# Fitting a minibinder to an Aha1-like domain

The surface covered by this binder combined aromatic and small hydrophobic side chains on the target's helices with neighbouring strands and loops that offered polar and acidic groups. The target was an Activator of Hsp90 ATPase homologue 1/2-like C-terminal domain-containing protein from Bacteroidota.

Target sequence: MRRVEVVMETSSSPGQVIAAFTDAEMLRDWWQVERTLIVKEPGGVYTLAWAINDTGFGYISTGIIKEYDPGGALVIDNFLYLNPARPFFGPMSLTVTAKQNASGGSVVYLCQDGYQQGEDWDWYYEAVKQAWPVAMQTLKTYLEQK

The 65-residue starting minibinder: DEARRLFRAIQRAKTKEEAVEAARKYKEYKKKQGKTDELIFRELVANNFAHPYLSVADIKKIIEE

The predicted pose of the binder on its target:
């Protein structure tokens, strides 16, 4: 079963790491998210939208929060990616955990899993596999320059 | 602001040629702002996840031009 996993260390606290995935201003700043709808509790919606325009949606990631701990965990189930040029991708899961290290910073773990079979899924898996490690370095830079 | 407009042109591209051209313009603007190739690469990749017309390999080629 295919999954994308990244481990990253940062001097930023676990709470700041989780906030970077749930706070609208932070999501706008490091990830260019244009709109969010996030209800921070189990069963709450988790929706991010990019590049919205007058002809429709740009890109959307959406799911249902399974686990939310502002001190170190966010787990999203029924996770979908909507792209106007491809079939939708999902359901998947996205996991972010952050655990405090000895220096007061964090060891961050990210996992996106639930990739299915097929040519579109092979394309999507390869795209995300290459992108997550780079995006996590962007996040690290953002968090450490705040 | 200008960076956001150029980024949106990438997102709105409907062909590979359009996406690559838009990404080149984004790179050129950011280099005029004094940003490094590595930072620009990270921004393009992080903000264009699973773009239907612009792969990570395409971005790398643009940066290396």
């Amino acid at each position: 079963m295919r999954r994308v996993e990244v481990v990253m260390e940062t001097s930023s606290s676990p709470g700041q790491v989780i906030a970077a995935f749930t706070d609208a201003e932070m999501l706008r700043d490091w990830w260019q998210v244009e709109r969010t709808l996030i209800v921070k509790e189990p069963g709450g919606v988790y929706t991010l939208a990019w590049a919205i325009n007058d002809t429709g949606f740009g890109y959307i990631s959406t799911g249902i929060i399974k686990e939310y701990d502002p001190g170190g965990a966010l787990v999203i189930d029924n996770f979908l990616y909507l792209n106007p040029a491809r079939p939708f991708f999902g359901p998947m899961s996205l996991t972010v955990t952050a655990k405090q290290n000895a220096s007061g910073g964090s060891v961050v773990y990210l996992c996106q899993d639930g990739y299915q079979q097929g040519e579109d899924w092979d394309w999507y898996y390869e795209a995300v596999k290459q992108a997550w490690p780079v995006a996590m370095q962007t996040l690290k830079t953002y968090l450490e320059q705040k | 602001d200008e960076a956001r407009r150029l980024f949106r042109a990438i997102q709105r591209a409907k062909t590979k040629e359009e996406a690559v051209e838009a990404a080149r313009k984004y790179k050129e603007y950011k280099k005029k702002q004094g940003k490094t190739d590595e930072l620009i690469f990270r921004e393009l990749v992080a903000n264009n996840f699973a773009h239907p017309y612009l792969s990570v390999a395409d971005i790398k080629k643009i940066i290396e031009e």

Every structure and outcome here was computed, with variants ranked by their predicted interfaces and not by experiment. Each variant made one mutation in the parent sequence, meaning the best binder up to that point.

## The binder's loop and the aromatic patch

We began with His51 to Val, in the binder's loop, where histidine only grazed the target's Tyr59 and Trp123. The variant underperformed in silico. It could not be placed reliably on the target, which such faint contacts did not explain.

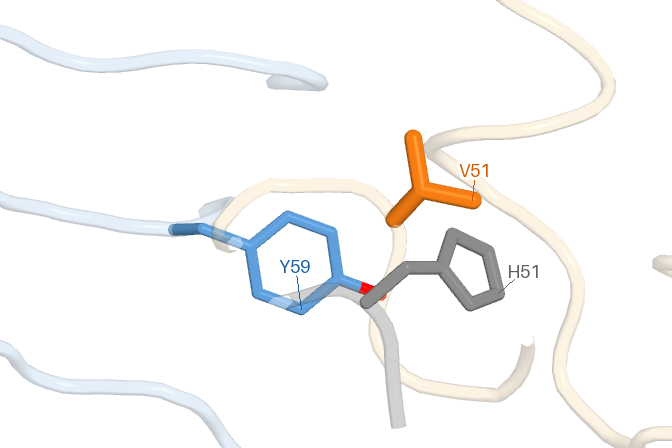
His51 to Val, with the old side chain in gray, the new one in orange and target Tyr59 in blue. Dashes in these pictures mark polar contacts in a single prediction; the discussion ignores those that don't recur across predictions.

Phe49 to Tyr added a hydroxyl to a loop residue that rested against target Trp31, Ala131, Trp132 and Ala135 and made a backbone hydrogen bond to Tyr81. In silico, it underperformed by a wide margin. No convincing complex emerged, perhaps because this hydrophobic pocket had neither room nor a partner for the hydroxyl.

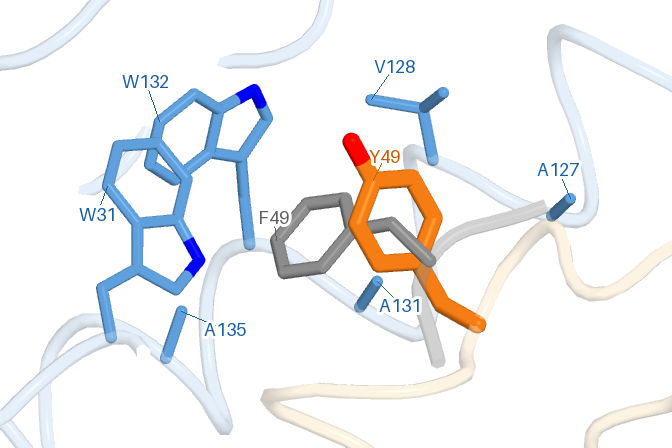
Phe49 to Tyr among target Trp31, Ala131, Trp132 and Ala135.

## The rim and the pocket

In the binder's first helix, Arg12 to Leu replaced a side chain that merely brushed target Ile52 and Asn53. This variant outperformed the parent sequence in silico and was carried forward. Leucine settled against target Asn53, suggesting that a compact nonpolar group suited this rim better than a long, charged one.

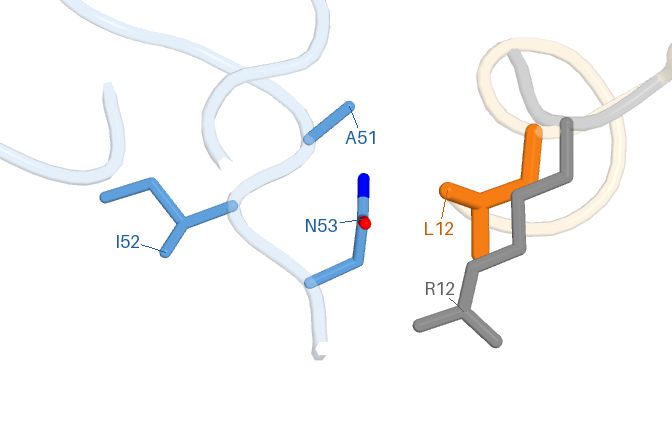
Arg12 to Leu beside target Ala51, Ile52 and Asn53.

Glu43 to Arg reversed a charge in the third helix, at a position scarcely touching target Thr138. The result underperformed in silico. Arginine hydrogen-bonded to the backbone of target Asp29, and the binder's loop gained some packing, but binder Arg4 lost its hydrogen bond to target Gln32 and binder Ala50 left target Trp123. Those losses may have outweighed the gains.

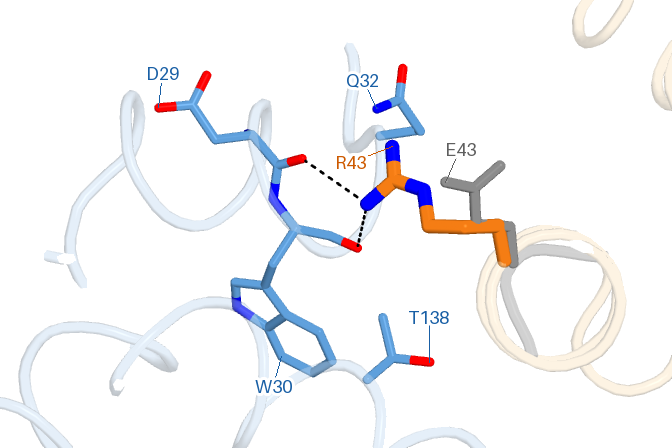
Glu43 to Arg with target Asp29, Trp30, Gln32 and Thr138.

Phe49 to Met exchanged the ring lying against target Trp31, Ala131, Trp132 and Ala135 for a flexible chain. It greatly outperformed the parent sequence in silico, and Met49 was kept alongside Leu12. Methionine contacted target Val128, Ala131 and Trp132, while binder Tyr53 gained contact with target Ala85. A pliable hydrophobic residue probably let the loop seat more comfortably.

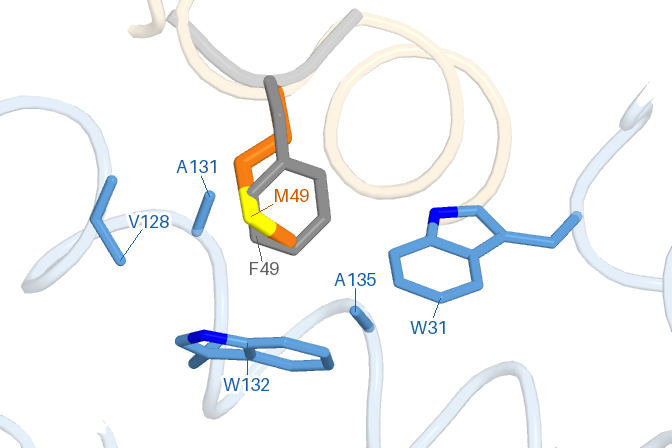
Phe49 to Met amid target Trp31, Val128, Ala131 and Trp132.

Back at the rim, Leu12 to Tyr enlarged a residue that now lay on target Ala51 and Asn53. This one underperformed in silico. Tyrosine kept both partners and binder Gln11 gained target Ala51, but binder Met49 lost target Val128, so the extra bulk may have disturbed the fit farther away.

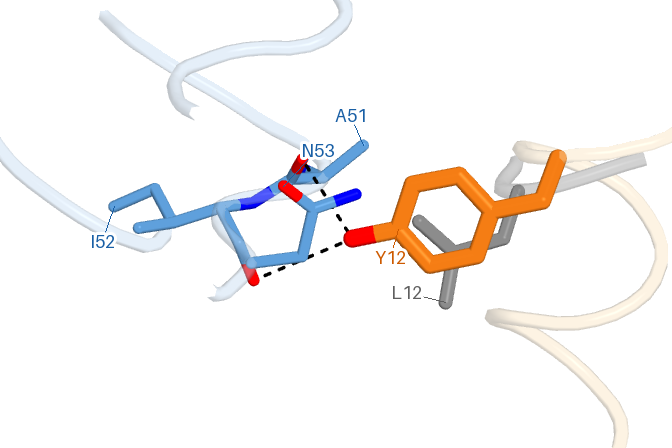
Leu12 to Tyr next to target Ala51, Ile52 and Asn53.

## Side chains flanking the pocket

Tyr53 to Ile altered a loop residue that leaned on target Ala85. The variant underperformed severely in silico. It had no dependable placement; possibly the ring supported the loop's shape in a way that branched isoleucine could not.

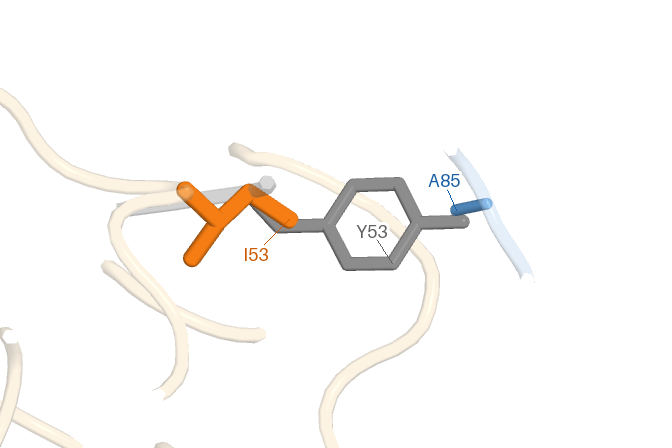
Tyr53 to Ile beside target Ala85.

Binder Arg8 formed a salt bridge with target Glu34 and a hydrogen bond to the backbone of target Ile52. With Arg8 to Glu, the design underperformed in silico. Two negative charges now sat close together and presumably repelled each other. Binder Arg4 took over the salt bridge, but lost its packing against target Arg28.

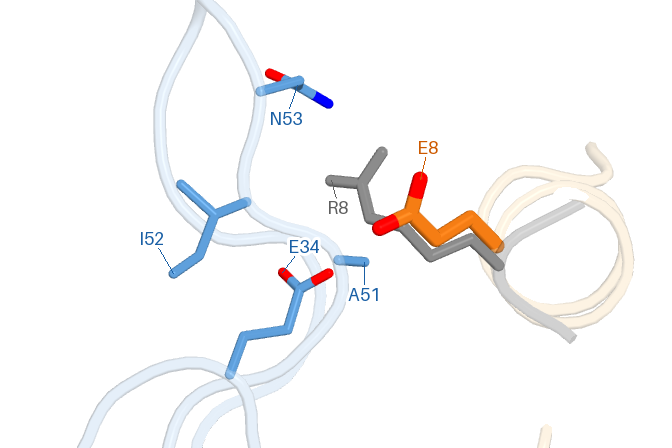
Arg8 to Glu with target Glu34, Ala51, Ile52 and Asn53.

Val45 to Met lengthened a third-helix side chain nestled against target Ala131 and Val134. In silico, this underperformed heavily. Methionine traded Ala131 for target Gln130, and binder Arg42 lost its backbone hydrogen bond to target Thr138, as though the longer chain kept the helix from seating closely.

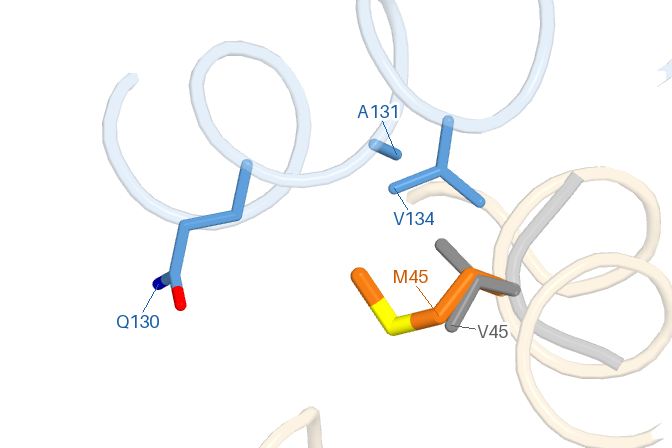
Val45 to Met near target Gln130, Ala131 and Val134.

Gln11 to Asn shortened a first-helix residue that lay against target Trp50 in the parent sequence. The shorter amide underperformed in silico. It touched target Tyr59 instead, and binder Tyr53 lost target Ala85, suggesting that glutamine's reach mattered.

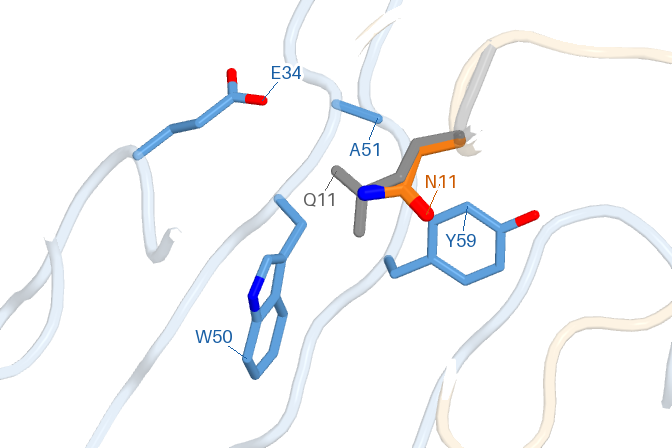
Gln11 to Asn among target Glu34, Trp50, Ala51 and Tyr59.

## The faces of the first and third helices

Besides its backbone hydrogen bond to target Thr138, binder Arg42 lay along target Val134 and Gln137. Arg42 to Val underperformed by a large margin in silico. The binder adopted a different pose, with valine against target Thr62, Gly63, Ile64 and Leu80. Valine's branching near the backbone may have fitted the original site poorly.

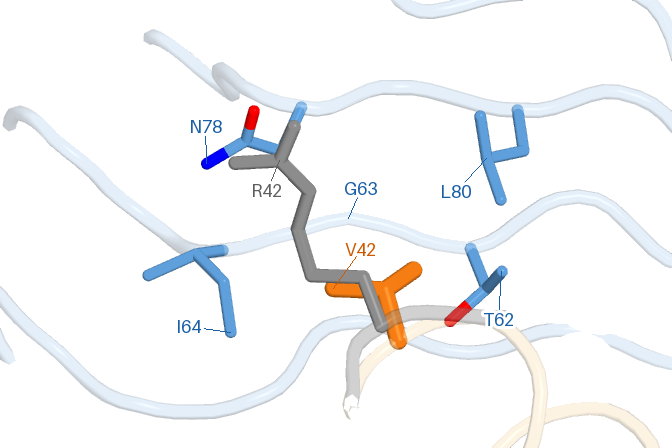
Arg42 to Val, with the old binder laid onto the new pose near target Thr62, Gly63, Ile64 and Leu80.

Arg42 to Tyr put a ring at that same position beside target Val134 and Gln137. It too underperformed sharply in silico. The binding arrangement was left uncertain, perhaps because a rigid ring could not follow the surface as arginine had.

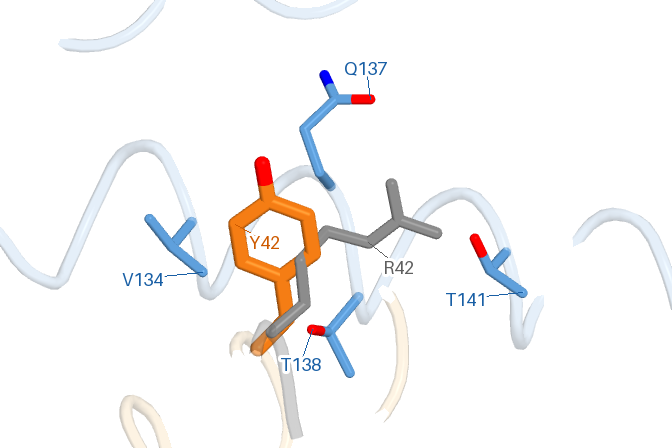
Arg42 to Tyr, laid onto the parent's pose beside target Val134, Gln137, Thr138 and Thr141.

Gln11 to Tyr swapped the amide on target Trp50 for an aromatic group. Compared with the parent sequence, it underperformed in silico. Tyrosine retained Trp50 and added target Ala51, so the contacts alone did not account for the result.

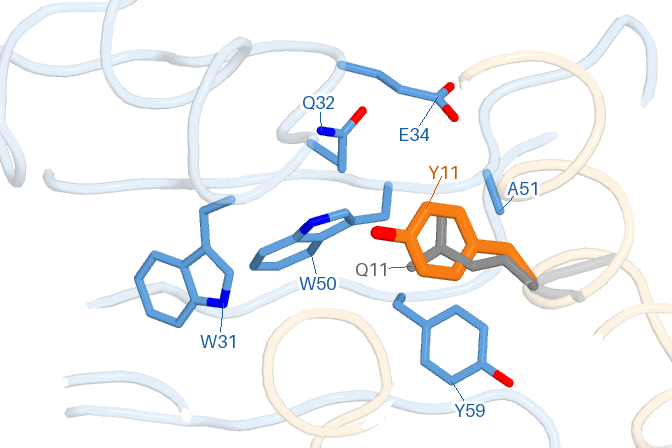
Gln11 to Tyr with target Glu34, Trp50, Ala51 and Tyr59.

Ala46 to Leu enlarged a residue tucked against target Ala135 and Thr138, with a backbone hydrogen bond to target Trp31. The design underperformed badly in silico. Leucine added packing against target Trp30 and Trp31, but binder Arg4 and Arg42 both lost hydrogen bonds to the target. The larger side chain probably acted as a wedge.

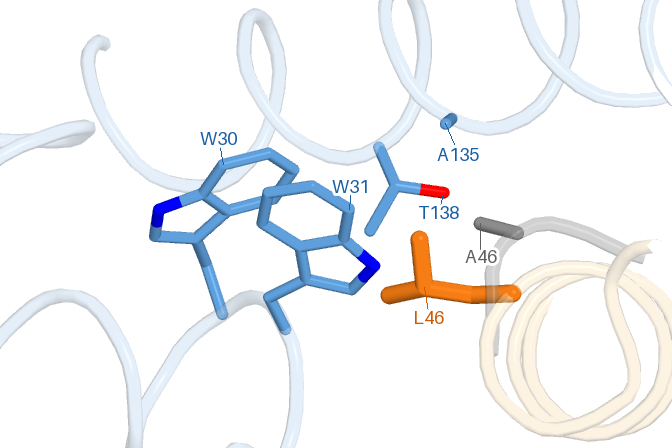
Ala46 to Leu among target Trp30, Trp31, Ala135 and Thr138.

Leu12 to Glu placed an acid where leucine covered target Ala51 and Asn53. In silico, the variant greatly underperformed. No trustworthy pose was found, consistent with a cost for holding a carboxylate where nonpolar packing had been.

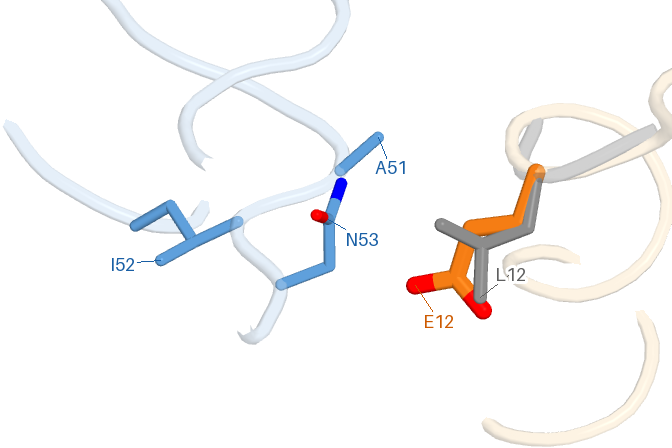
Leu12 to Glu, laid onto the parent's pose by target Ala51, Ile52 and Asn53.

## Around the target's Trp31

Asn47 to Gly removed a side chain that touched target Trp31 and Gln32 near the end of the third helix. The variant outperformed the parent sequence in silico and replaced it. Glycine itself made little contact, but binder Met49 exchanged target Val128 for Trp31, and binder Val56 reached target Ala131. Extra room or backbone freedom may have helped the adjoining loop settle.

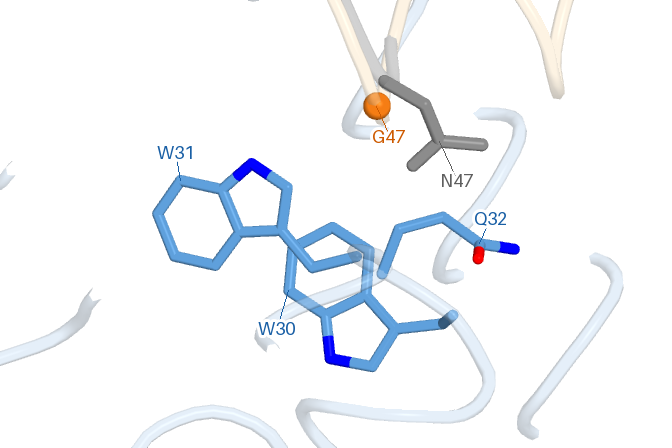
Asn47 to Gly beside target Trp30, Trp31 and Gln32.

Arg42 to Ser trimmed the long chain running past target Val134 and Gln137. It roughly matched the parent sequence in silico, and arginine stayed. Serine preserved the backbone hydrogen bond to target Thr138 and sat against that residue. Thus the trouble with valine and tyrosine probably lay in their shapes rather than in the missing charge.

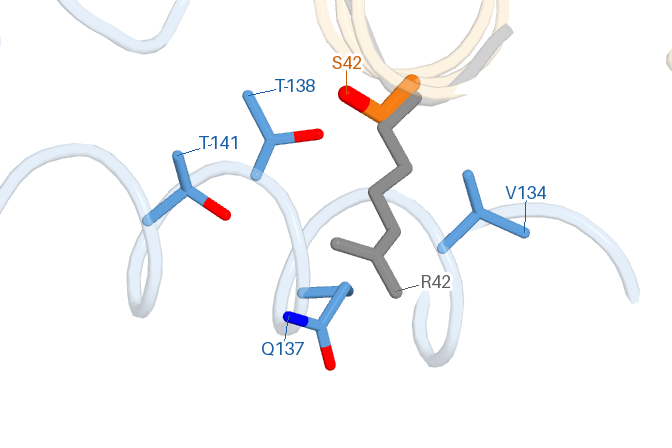
Arg42 to Ser with target Val134, Gln137, Thr138 and Thr141.

Met49 to Phe restored the original ring where methionine now met target Trp31, Ala131 and Trp132. The reversion underperformed in silico. Phenylalanine kept those partners and added target Val128 and Ala135, so methionine's advantage seemed to come from adaptability rather than breadth of contact.

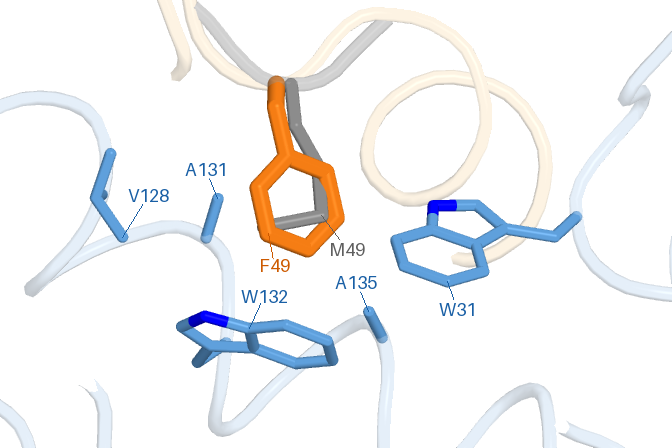
Met49 to Phe amid target Trp31, Val128, Ala131, Trp132 and Ala135.

## The whole interface

The best design combined Arg12 to Leu, Phe49 to Met and Asn47 to Gly. It far outperformed the starting sequence in silico, and its interface was predicted with confidence.

Final sequence: DEARRLFRAIQLAKTKEEAVEAARKYKEYKKKQGKTDELIFRELVAGNMAHPYLSVADIKKIIEE

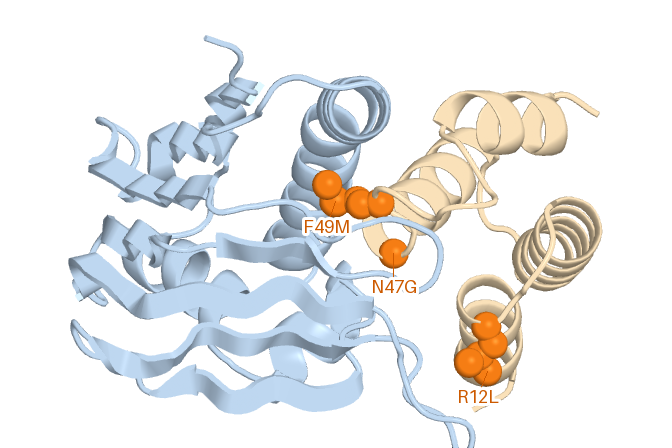
The final complex, with the target in pale blue, the binder in pale orange and side chains that differ from the start as orange spheres.

So what did this target want from a binder? The predictions favored flexible, hydrophobic Met49 in the pocket formed by target Trp31, Ala131 and Trp132, preceded by the binder's small Val45, Ala46 and Gly47. Backbone hydrogen bonds from binder positions 42, 46 and 50 framed this region, with arginine or serine acceptable at 42. In the binder's loop, they favored keeping His51 and Tyr53. On its first helix, they favored positive Arg8 facing target Glu34, Gln11 against target Trp50 and nonpolar Leu12 on target Ala51.

The predictions argued against extra bulk at binder positions 45 and 46, valine or tyrosine at 42, acids at 8 and 12, a shorter amide at 11, and tyrosine at 11, 12 or 49. Above all, they favored side chains that appeared to let their neighbours sit closely, even when a larger residue touched more of the target.